# What a Transcription Factor Protein Asks of a Nanobody

Target, a transcription factor protein (possibly one domain of it): MIQGMETEQRVDLLLSLTNVRSESQISALKRHFVDGLNASACAAFEGIPESNFQRVIDRVQEVDAKIEQIKDLDWARFKSEK

Starting design, a nanobody: QVQLQESGGGLVQAGGSLRLSCAASGTSISGYLGGWYRQAPGKEREFVATIFDDGITRYADSVKGRFTISRDNAKNTVYLQMNSLKPEDTAVYYCAVFPLYAPDSSSDNSYWGQGTQVTVSS

Here is the predicted structure of the unmutated complex.
Amino acid sequence: MIQGMETEQRVDLLLSLTNVRSESQISALKRHFVDGLNASACAAFEGIPESNFQRVIDRVQEVDAKIEQIKDLDWARFKSEK
Amino acid sequence: QVQLQESGGGLVQAGGSLRLSCAASGTSISGYLGGWYRQAPGKEREFVATIFDDGITRYADSVKGRFTISRDNAKNTVYLQMNSLKPEDTAVYYCAVFPLYAPDSSSDNSYWGQGTQVTVSS
């Protein structure tokens, strides 16, 4: 995932695959990935420790990486040769 | 060189008011999130209030309705108006600013003031 390059819909889908439930963490995450604000500013605005917010970022990045791997496997199947 | 200087702290009776100021130098605070934090003796630093460059604000539940954060970009200053003060508001109050947009800069950091003491007596 790239700061400022995500849609709210995609972030919501990724979050649905996690156990993240905090409204402040979710708001910070969207400000970071959708609105393009720096992670430290997002955490500061929501009044959450930056280290706690970094763990949420890491969790969502892990889910995203797994989804990208699944997409690569699906593309390989569709583009497979004989 | 970015520096933040807090002022306006002091001793006040419960129910009283104080206005804290945070004057920035070395950069414009335009493009920065402004914030106030506090630390009571023996406790961790806690969030009080933040304000976006466009004026959108957020407050800790413990200060909602009593404290107001504001900013004056022409004076390069962030303010905290504290009303209906309680003894539990006693703390050192720190101003901080956070760069909102610096995606490729490894040198972009938050800046913190030295703190100003607020003491609320009953």
């Amino acid at each position: 995932m790239i700061q400022g390059m995500e849609t709210e819909q995609r972030v919501d889908l990724l979050l649905s695959l996690t156990n993240v439930r905090s409204e402040s963490q979710i708001s910070a995450l969207k400000r970071h990935f959708v609105d393009g604000l720096n992670a430290s500013a997002c955490a500061a605005f929501e009044g959450i420790p930056e280290s706690n917010f970094q763990r949420v970022i890491d969790r969502v990045q892990e889910v995203d990486a797994k989804i990208e791997q699944i997409k690569d496997l699906d593309w390989a199947r569709f583009k497979s040769e004989k | 060189q970015v520096q933040l200087q807090e002022s306006g702290g002091g001793l006040v009776q419960a129910g009283g008011s104080l206005r804290l100021s945070c004057a920035a130098s070395g950069t414009s605070i335009s493009g920065y999130l402004g914030g106030w934090y506090r630390q009571a003796p023996g406790k961790e630093r806690e969030f009080v209030a933040t304000i976006f460059d466009d004026g959108i604000t957020r407050y800790a539940d413990s200060v909602k309705g009593r404290f107001t954060i504001s900013r004056d970009n022409a004076k390069n200053t962030v303010y905290l108006q504290m009303n209906s003060l309680k003894p539990e508001d006693t703390a050192v109050y720190y101003c901080a600013v956070f760069p909102l947009y610096a995606p490729d800069s490894s040198s972009d950091n938050s800046y913190w003031g030295q703190g100003t003491q607020v003491t609320v007596s009953s």

Every structure here is computed, and every verdict on binding is a prediction read from a modelled interface, not a measurement.

## Tyr101Ser

The starting design is the first baseline. Tyr101 lies in the binder's CDR3 loop. What happens when this large aromatic side chain becomes a small, polar serine?

Prediction: the edit is harmless, leaving binding about the same, so the baseline stays as it was. Tyr101 packs against the target's Leu37, while Ser101 only grazes the target's Gly36 and Asn38. Elsewhere, the binder's Asp108 now sits near the target's Glu50, and both are negative. Neither change looks favorable, so the contacts don't explain why the design holds level.

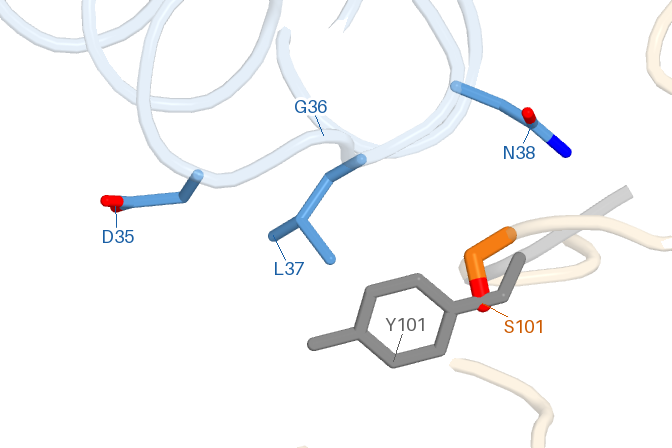
Tyr101Ser in close-up, with the old side chain gray, the new one orange and the target's residues, including Leu37 and Asn38, blue. Dashes in these pictures mark polar contacts in a single prediction; a bond that most other predictions lack is treated as absent in the text.

## Arg58Phe

Arg58 is in CDR2. Can an uncharged aromatic ring take the place of a long, positively charged side chain?

Prediction: the edit is harmful, and the design is expected to be a weaker binder. The baseline keeps Arg58. That arginine packs on the target's Phe45 and Glu46, forms a salt bridge with Glu46 and hydrogen-bonds to Glu46's backbone. The model can't place Phe58 with confidence. A likely reason is charge: phenylalanine has none to offer Glu46.

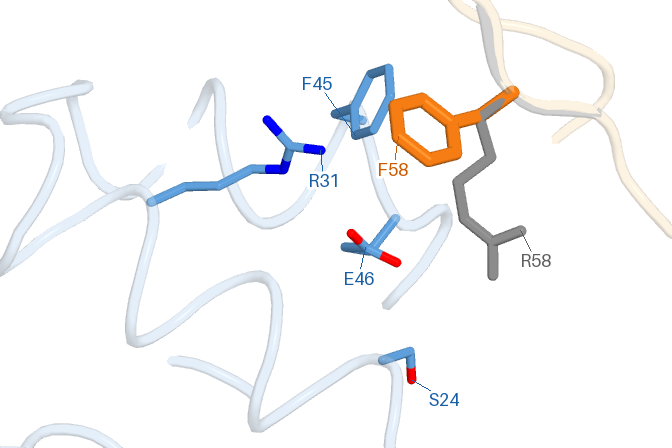
Arg58Phe, with the variant laid onto the earlier design's pose, beside the target's Phe45 and Glu46.

## Leu100Tyr

Leu100 is in CDR3. Would a bulkier, aromatic side chain do as well here?

Prediction: this edit weakens binding, and the baseline is kept. Leu100 packs on the target's Leu37, and its backbone hydrogen-bonds with the backbone of the target's Asn38. With tyrosine, the model no longer settles on a reliable placement for the residue. Tyrosine's larger size may be the problem, though that is an inference.

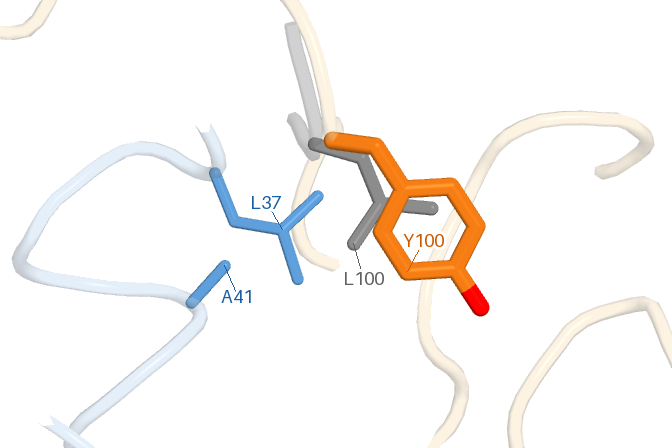
Leu100Tyr in close-up, with the target's Leu37 and Ala41.

## Tyr101Asn

Back to position 101 in CDR3, where the baseline still has tyrosine. How does asparagine, polar and uncharged, compare?

Prediction: the modelled interface deteriorates, and Tyr101 stays in the baseline. The tyrosine's packing on the target's Leu37 gives way to an asparagine whose position is uncertain. Losing that packing can't be the whole story, because Ser101 loses it too and is predicted to be harmless. The contacts don't show why the two edits differ.

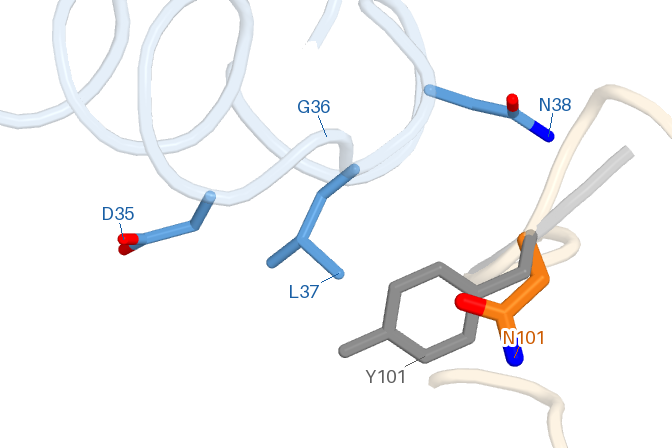
Tyr101Asn in close-up, with the target's Leu37 and Asn38 among the residues drawn.

## Thr57Ser

Thr57 is in CDR2. Serine keeps the hydroxyl group and drops one methyl. Does that matter?

Prediction: hardly at all. The edit is harmless, and the baseline doesn't change. Before and after, residue 57 makes only a marginal contact with the target's Phe45. A small trim to a side chain that contributes so little would be expected to have little effect.

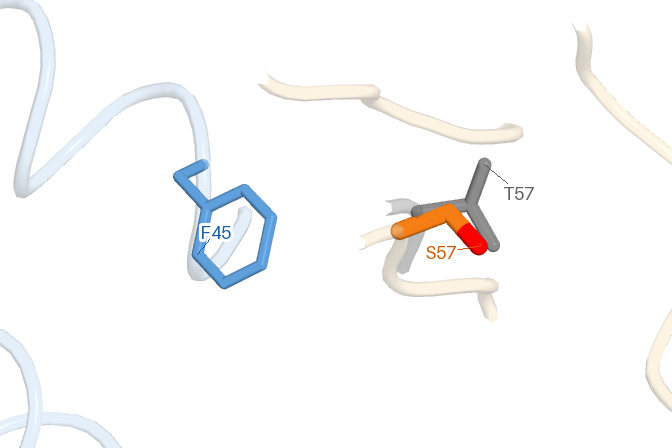
Thr57Ser in close-up, with the target's Phe45.

## Phe98Trp

Phe98 is in CDR3. What does a still larger aromatic side chain do in its place?

Prediction: the edit strengthens binding by a large margin, and Trp98 is carried forward in the new baseline. Phe98 packs on the target's Ala41 and Ala44, and Trp98 keeps both while adding Ser40. The backbone hydrogen bond from the binder's Ala102 to the target's Asn38 disappears, yet the design still comes out well ahead. The broader aromatic surface, lying over small helix residues, probably helps.

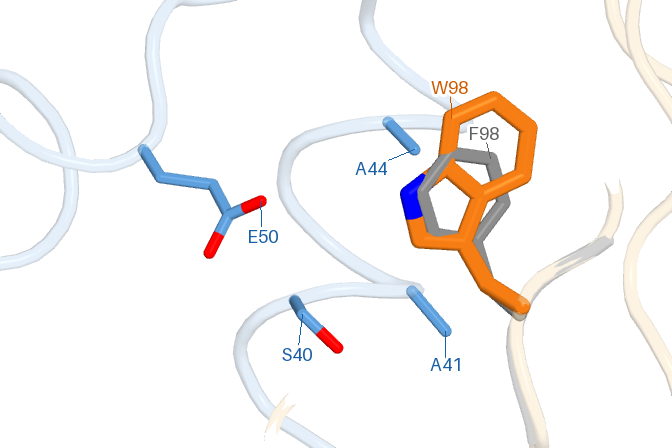
Phe98Trp in close-up, with the target's Ser40, Ala41, Ala44 and Glu50.

## Arg58Tyr

With Trp98 in place, position 58 in CDR2 comes up again. Can tyrosine, aromatic but with a polar hydroxyl, replace arginine?

Prediction: the edit is severely harmful, and the baseline keeps Arg58. In this baseline, Arg58 packs on the target's Phe45 and Glu46 and holds a salt bridge with Glu46. Tyr58 has no dependable modelled position. As with phenylalanine, the missing positive charge is a plausible cause, and the hydroxyl doesn't appear to make up for it.

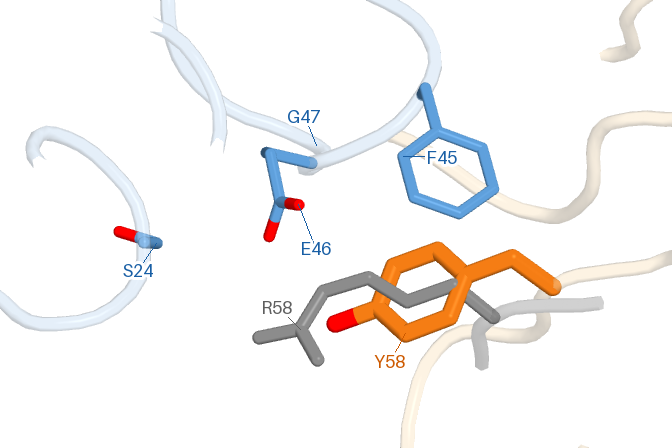
Arg58Tyr in close-up, with the target's Phe45, Glu46 and Gly47 among the residues drawn.

## Leu100Arg

Leu100 in CDR3 is edited again, this time to a long, positively charged arginine. Does the target accept it?

Prediction: the design is expected to be a far weaker binder, so Leu100 remains in the baseline. Leucine's packing on the target's Leu37 and its backbone-to-backbone hydrogen bond with Asn38 are no longer modelled with any certainty. Arginine, like tyrosine, is larger than leucine, and it also brings a charge to a spot where the neighbor is greasy. Either could contribute.

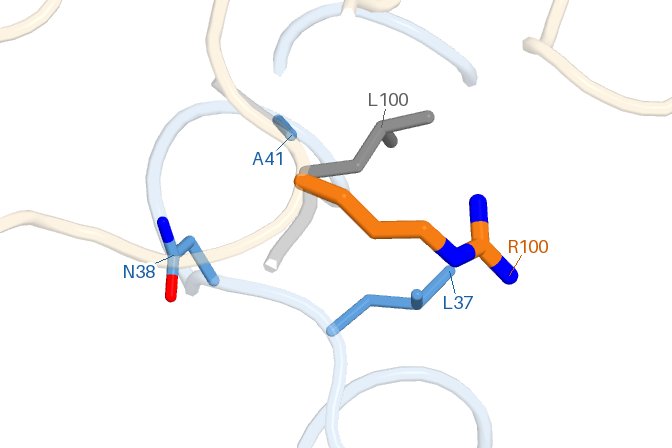
Leu100Arg, with the variant laid onto the earlier design's pose, beside the target's Leu37, Asn38 and Ala41.

## Arg58Lys

At position 58 in CDR2, lysine keeps the positive charge on a different, slimmer end group. How does it compare with arginine?

Prediction: the modelled interface improves, and Lys58 joins Trp98 in the baseline. The salt bridge with the target's Glu46 and the packing on Phe45 both remain, while the packing on Glu46 is no longer seen. Keeping the charge sets lysine apart from the phenylalanine and tyrosine edits. Why it should beat arginine isn't clear from the contacts.

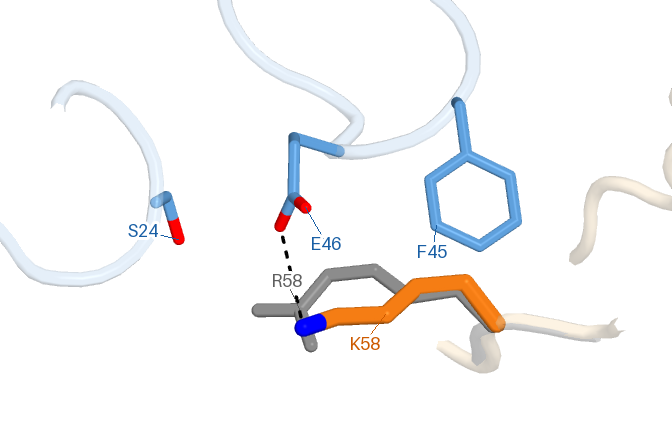
Arg58Lys in close-up, with the target's Ser24, Phe45 and Glu46.

## Ser107Pro

Ser107 is in CDR3. Proline is more rigid and lacks serine's hydroxyl. Does the swap register?

Prediction: binding is essentially unchanged, and so is the baseline. Neither Ser107 nor Pro107 has a lasting contact with the target. With nothing at the interface to gain or lose directly, a neutral result is unsurprising.

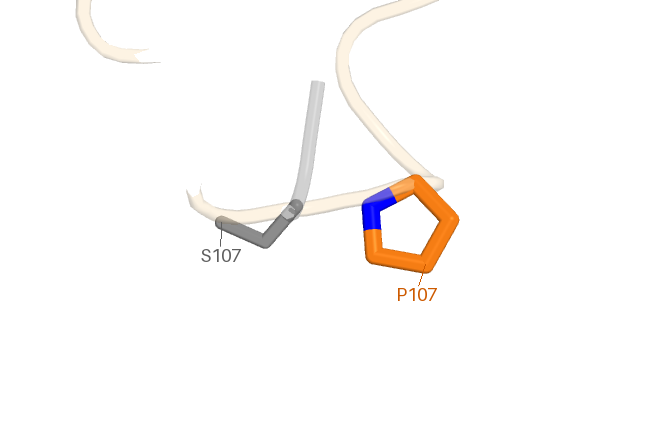
Ser107Pro in close-up, with no target residue near enough to be drawn.

## Phe52His

Phe52 is in CDR2. Histidine is also a ring, but a smaller and more polar one. Is being a ring enough?

Prediction: the edit is strongly harmful, and Phe52 stays. Phe52 packs on the target's Arg31, Leu37 and Phe45, whereas His52 packs on Phe45 alone. Histidine's polarity may suit this largely hydrophobic contact poorly.

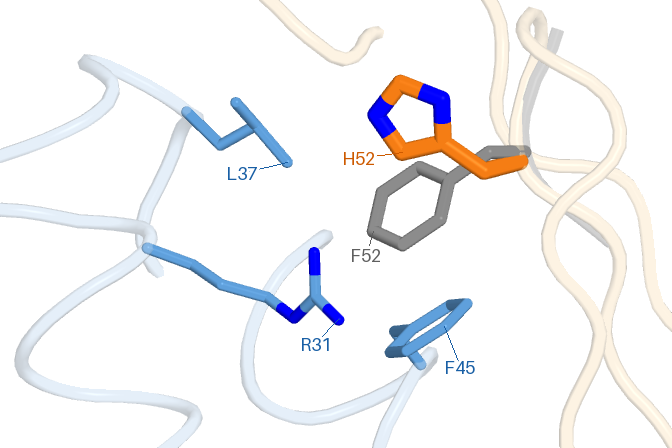
Phe52His in close-up, with the target's Arg31, Leu37 and Phe45.

## Pro99Asp

Pro99 is in CDR3. What if this rigid, nonpolar residue becomes a negatively charged aspartate?

Prediction: the edit weakens binding, and the baseline keeps Pro99. The backbone hydrogen bond from Pro99 to the target's Asn38 is lost, and Asp99 has only slight contact with Asn38 and Ala41. Other binder residues gain bonds: Asp104 to Asn38 and to the backbone of Ala39, and Asn109 to Asn38. The design still falls behind, so new hydrogen bonds don't guarantee a better prediction.

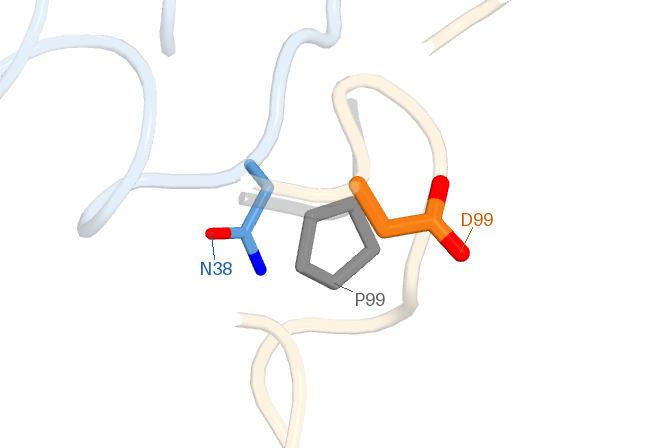
Pro99Asp in close-up, with the target's Asn38.

## Ser105Ala

Ser105, also in CDR3, loses its hydroxyl when it becomes alanine. Is that hydroxyl needed?

Prediction: apparently not. The edit is harmless, and the baseline stands. Residue 105 has no stable contact with the target in either form, so the direct interface offers little for this edit to change.

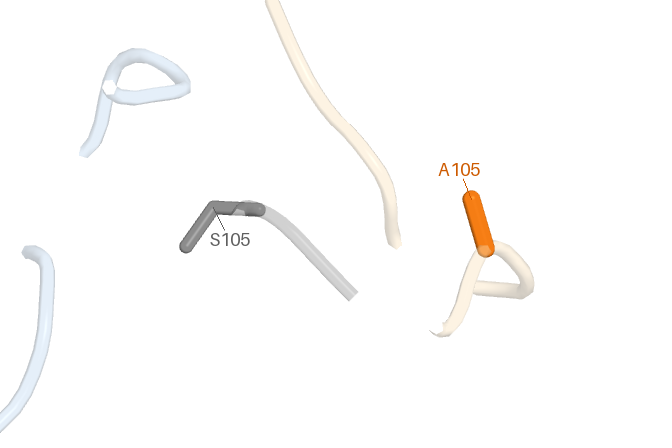
Ser105Ala, with the old binder laid onto the new pose and no target residue near enough to be drawn.

## Phe52Leu

Position 52 in CDR2 returns, now with leucine, which is smaller than phenylalanine and not aromatic, but still hydrophobic. Is the ring needed?

Prediction: the design is expected to be a stronger binder, and Leu52 enters the baseline alongside Trp98 and Lys58. Packing on the target's Arg31 and Leu37 is lost, and packing on Phe45 remains. His52 is left with that same single contact, so counting neighbors doesn't separate the two edits. Leucine's hydrophobic character may do so.

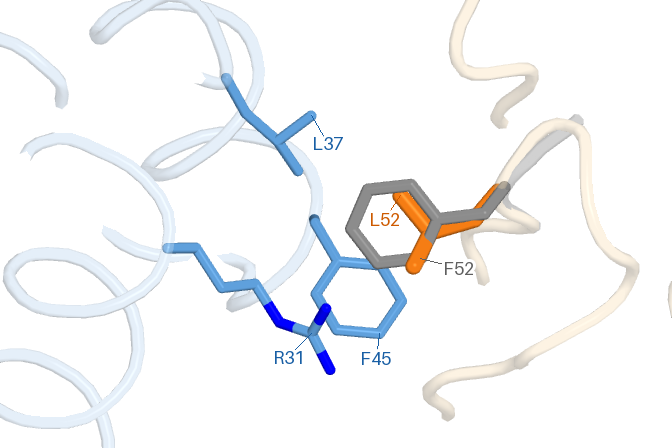
Phe52Leu in close-up, with the target's Arg31, Leu37 and Phe45.

## Thr50Asp

Thr50 is in CDR2. Aspartate is similar in size but negatively charged. Can it stand in?

Prediction: the edit is very harmful, and Thr50 is retained. The threonine side chain hydrogen-bonds to the backbone of the target's Phe45 and also packs on that residue. Asp50 can't be positioned with confidence. A negative charge against a hydrophobic side chain, with the target's acidic Glu46 next in sequence, is a likely source of trouble.

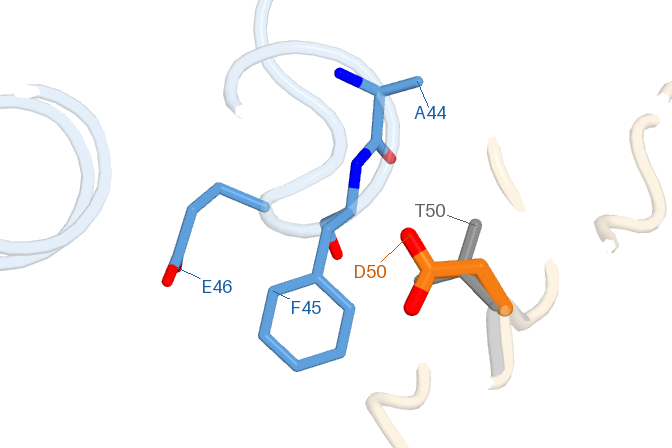
Thr50Asp, with the variant laid onto the earlier design's pose, beside the target's Ala44, Phe45 and Glu46.

## Ile56Val

Ile56 is in CDR2. Valine has the same branched, hydrophobic character with one carbon fewer. Is the difference felt?

Prediction: the edit makes no real difference, and the baseline keeps Ile56. Both side chains pack on the target's Phe45. Such a small loss of size seems to be tolerated here.

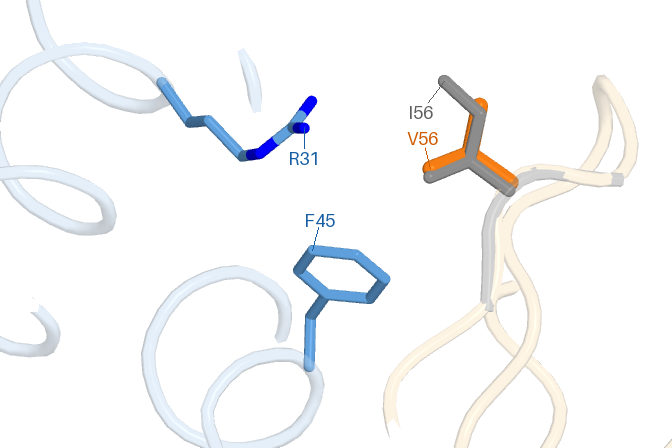
Ile56Val in close-up, with the target's Arg31 and Phe45.

## Asp108Tyr

Asp108 is in CDR3. What follows from exchanging its negative charge for a large aromatic ring?

Prediction: the modelled interface neither improves nor deteriorates to any notable degree, and Asp108 stays. Neither residue keeps a steady contact with the target. Even a drastic change of chemistry may count for little where the side chain doesn't meet its partner.

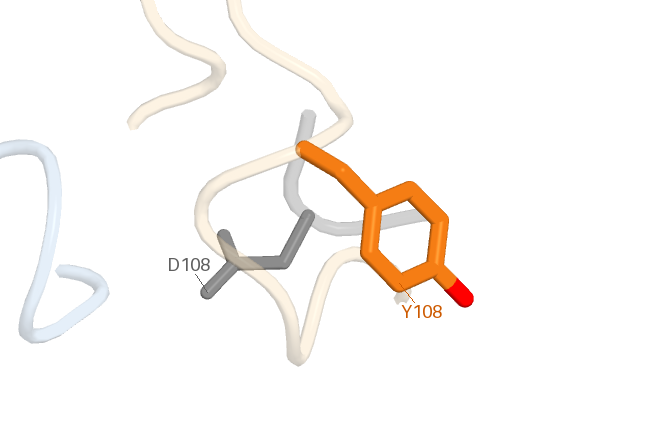
Asp108Tyr, with the old binder laid onto the new pose and no target residue near enough to be drawn.

## Leu33Phe

Leu33 is in CDR1. Phenylalanine is hydrophobic too, but larger and aromatic. Does it fit?

Prediction: the edit weakens binding greatly, and Leu33 stays. Leucine packs on the target's Ala41, Ala44 and Phe45. Phe33 has no trustworthy placement in the model. Since both residues are hydrophobic, the extra bulk is the likelier difficulty.

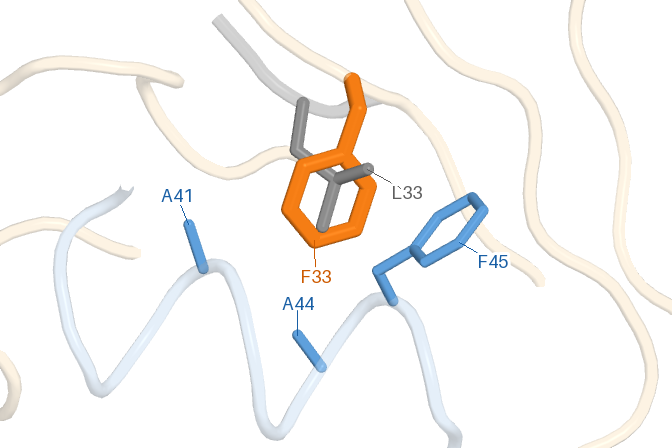
Leu33Phe in close-up, with the target's Ala41, Ala44 and Phe45.

## The best design

The best design is the last baseline, which differs from the start by Phe98Trp, Arg58Lys and Phe52Leu. It is predicted to bind far more strongly than the starting design, with moderate confidence in its modelled interface.

Best design: QVQLQESGGGLVQAGGSLRLSCAASGTSISGYLGGWYRQAPGKEREFVATILDDGITKYADSVKGRFTISRDNAKNTVYLQMNSLKPEDTAVYYCAVWPLYAPDSSSDNSYWGQGTQVTVSS

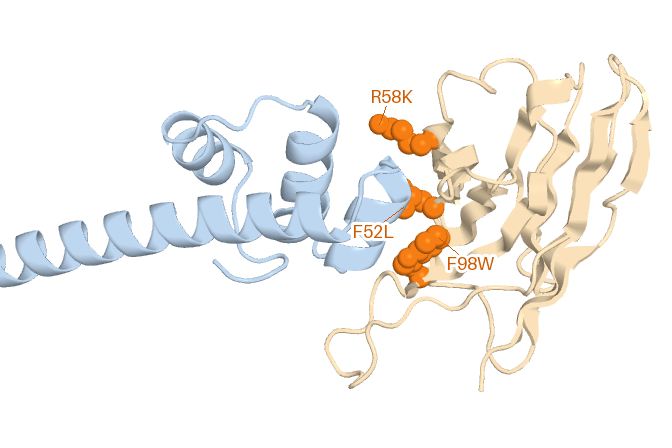
The whole final complex, with the target pale blue, the binder pale orange and the side chains that differ from the start shown as orange spheres.

## What this target wants from a binder

The predictions favor a hydrophobic core set against the target's helix residues Ala41, Ala44 and Phe45. Position 98 favors a broad aromatic, with tryptophan ahead of phenylalanine. Position 33 favors leucine over the bulkier phenylalanine. Position 52 favors a hydrophobic side chain, leucine above phenylalanine, and disfavors histidine. At position 56, isoleucine and valine do equally well.

Around this core, position 58 calls for a positive charge facing Glu46, with lysine ahead of arginine and both uncharged aromatics worse. Position 50 favors threonine, which is small and able to hydrogen-bond, over a negatively charged aspartate.

Near Leu37 and Asn38, position 100 favors leucine over the larger tyrosine and arginine, and position 99 favors proline over aspartate. Position 101 is less clear: serine matches tyrosine, but asparagine does not.

The edits tried at 57, 105, 107 and 108 change little, and those residues have slight or no steady contact with the target. What to avoid, then, is losing the positive charge at 58, adding a negative one at 50 or 99, and adding bulk at 33 or 100. Several of these lessons rest on a single edit, and all of them remain predictions.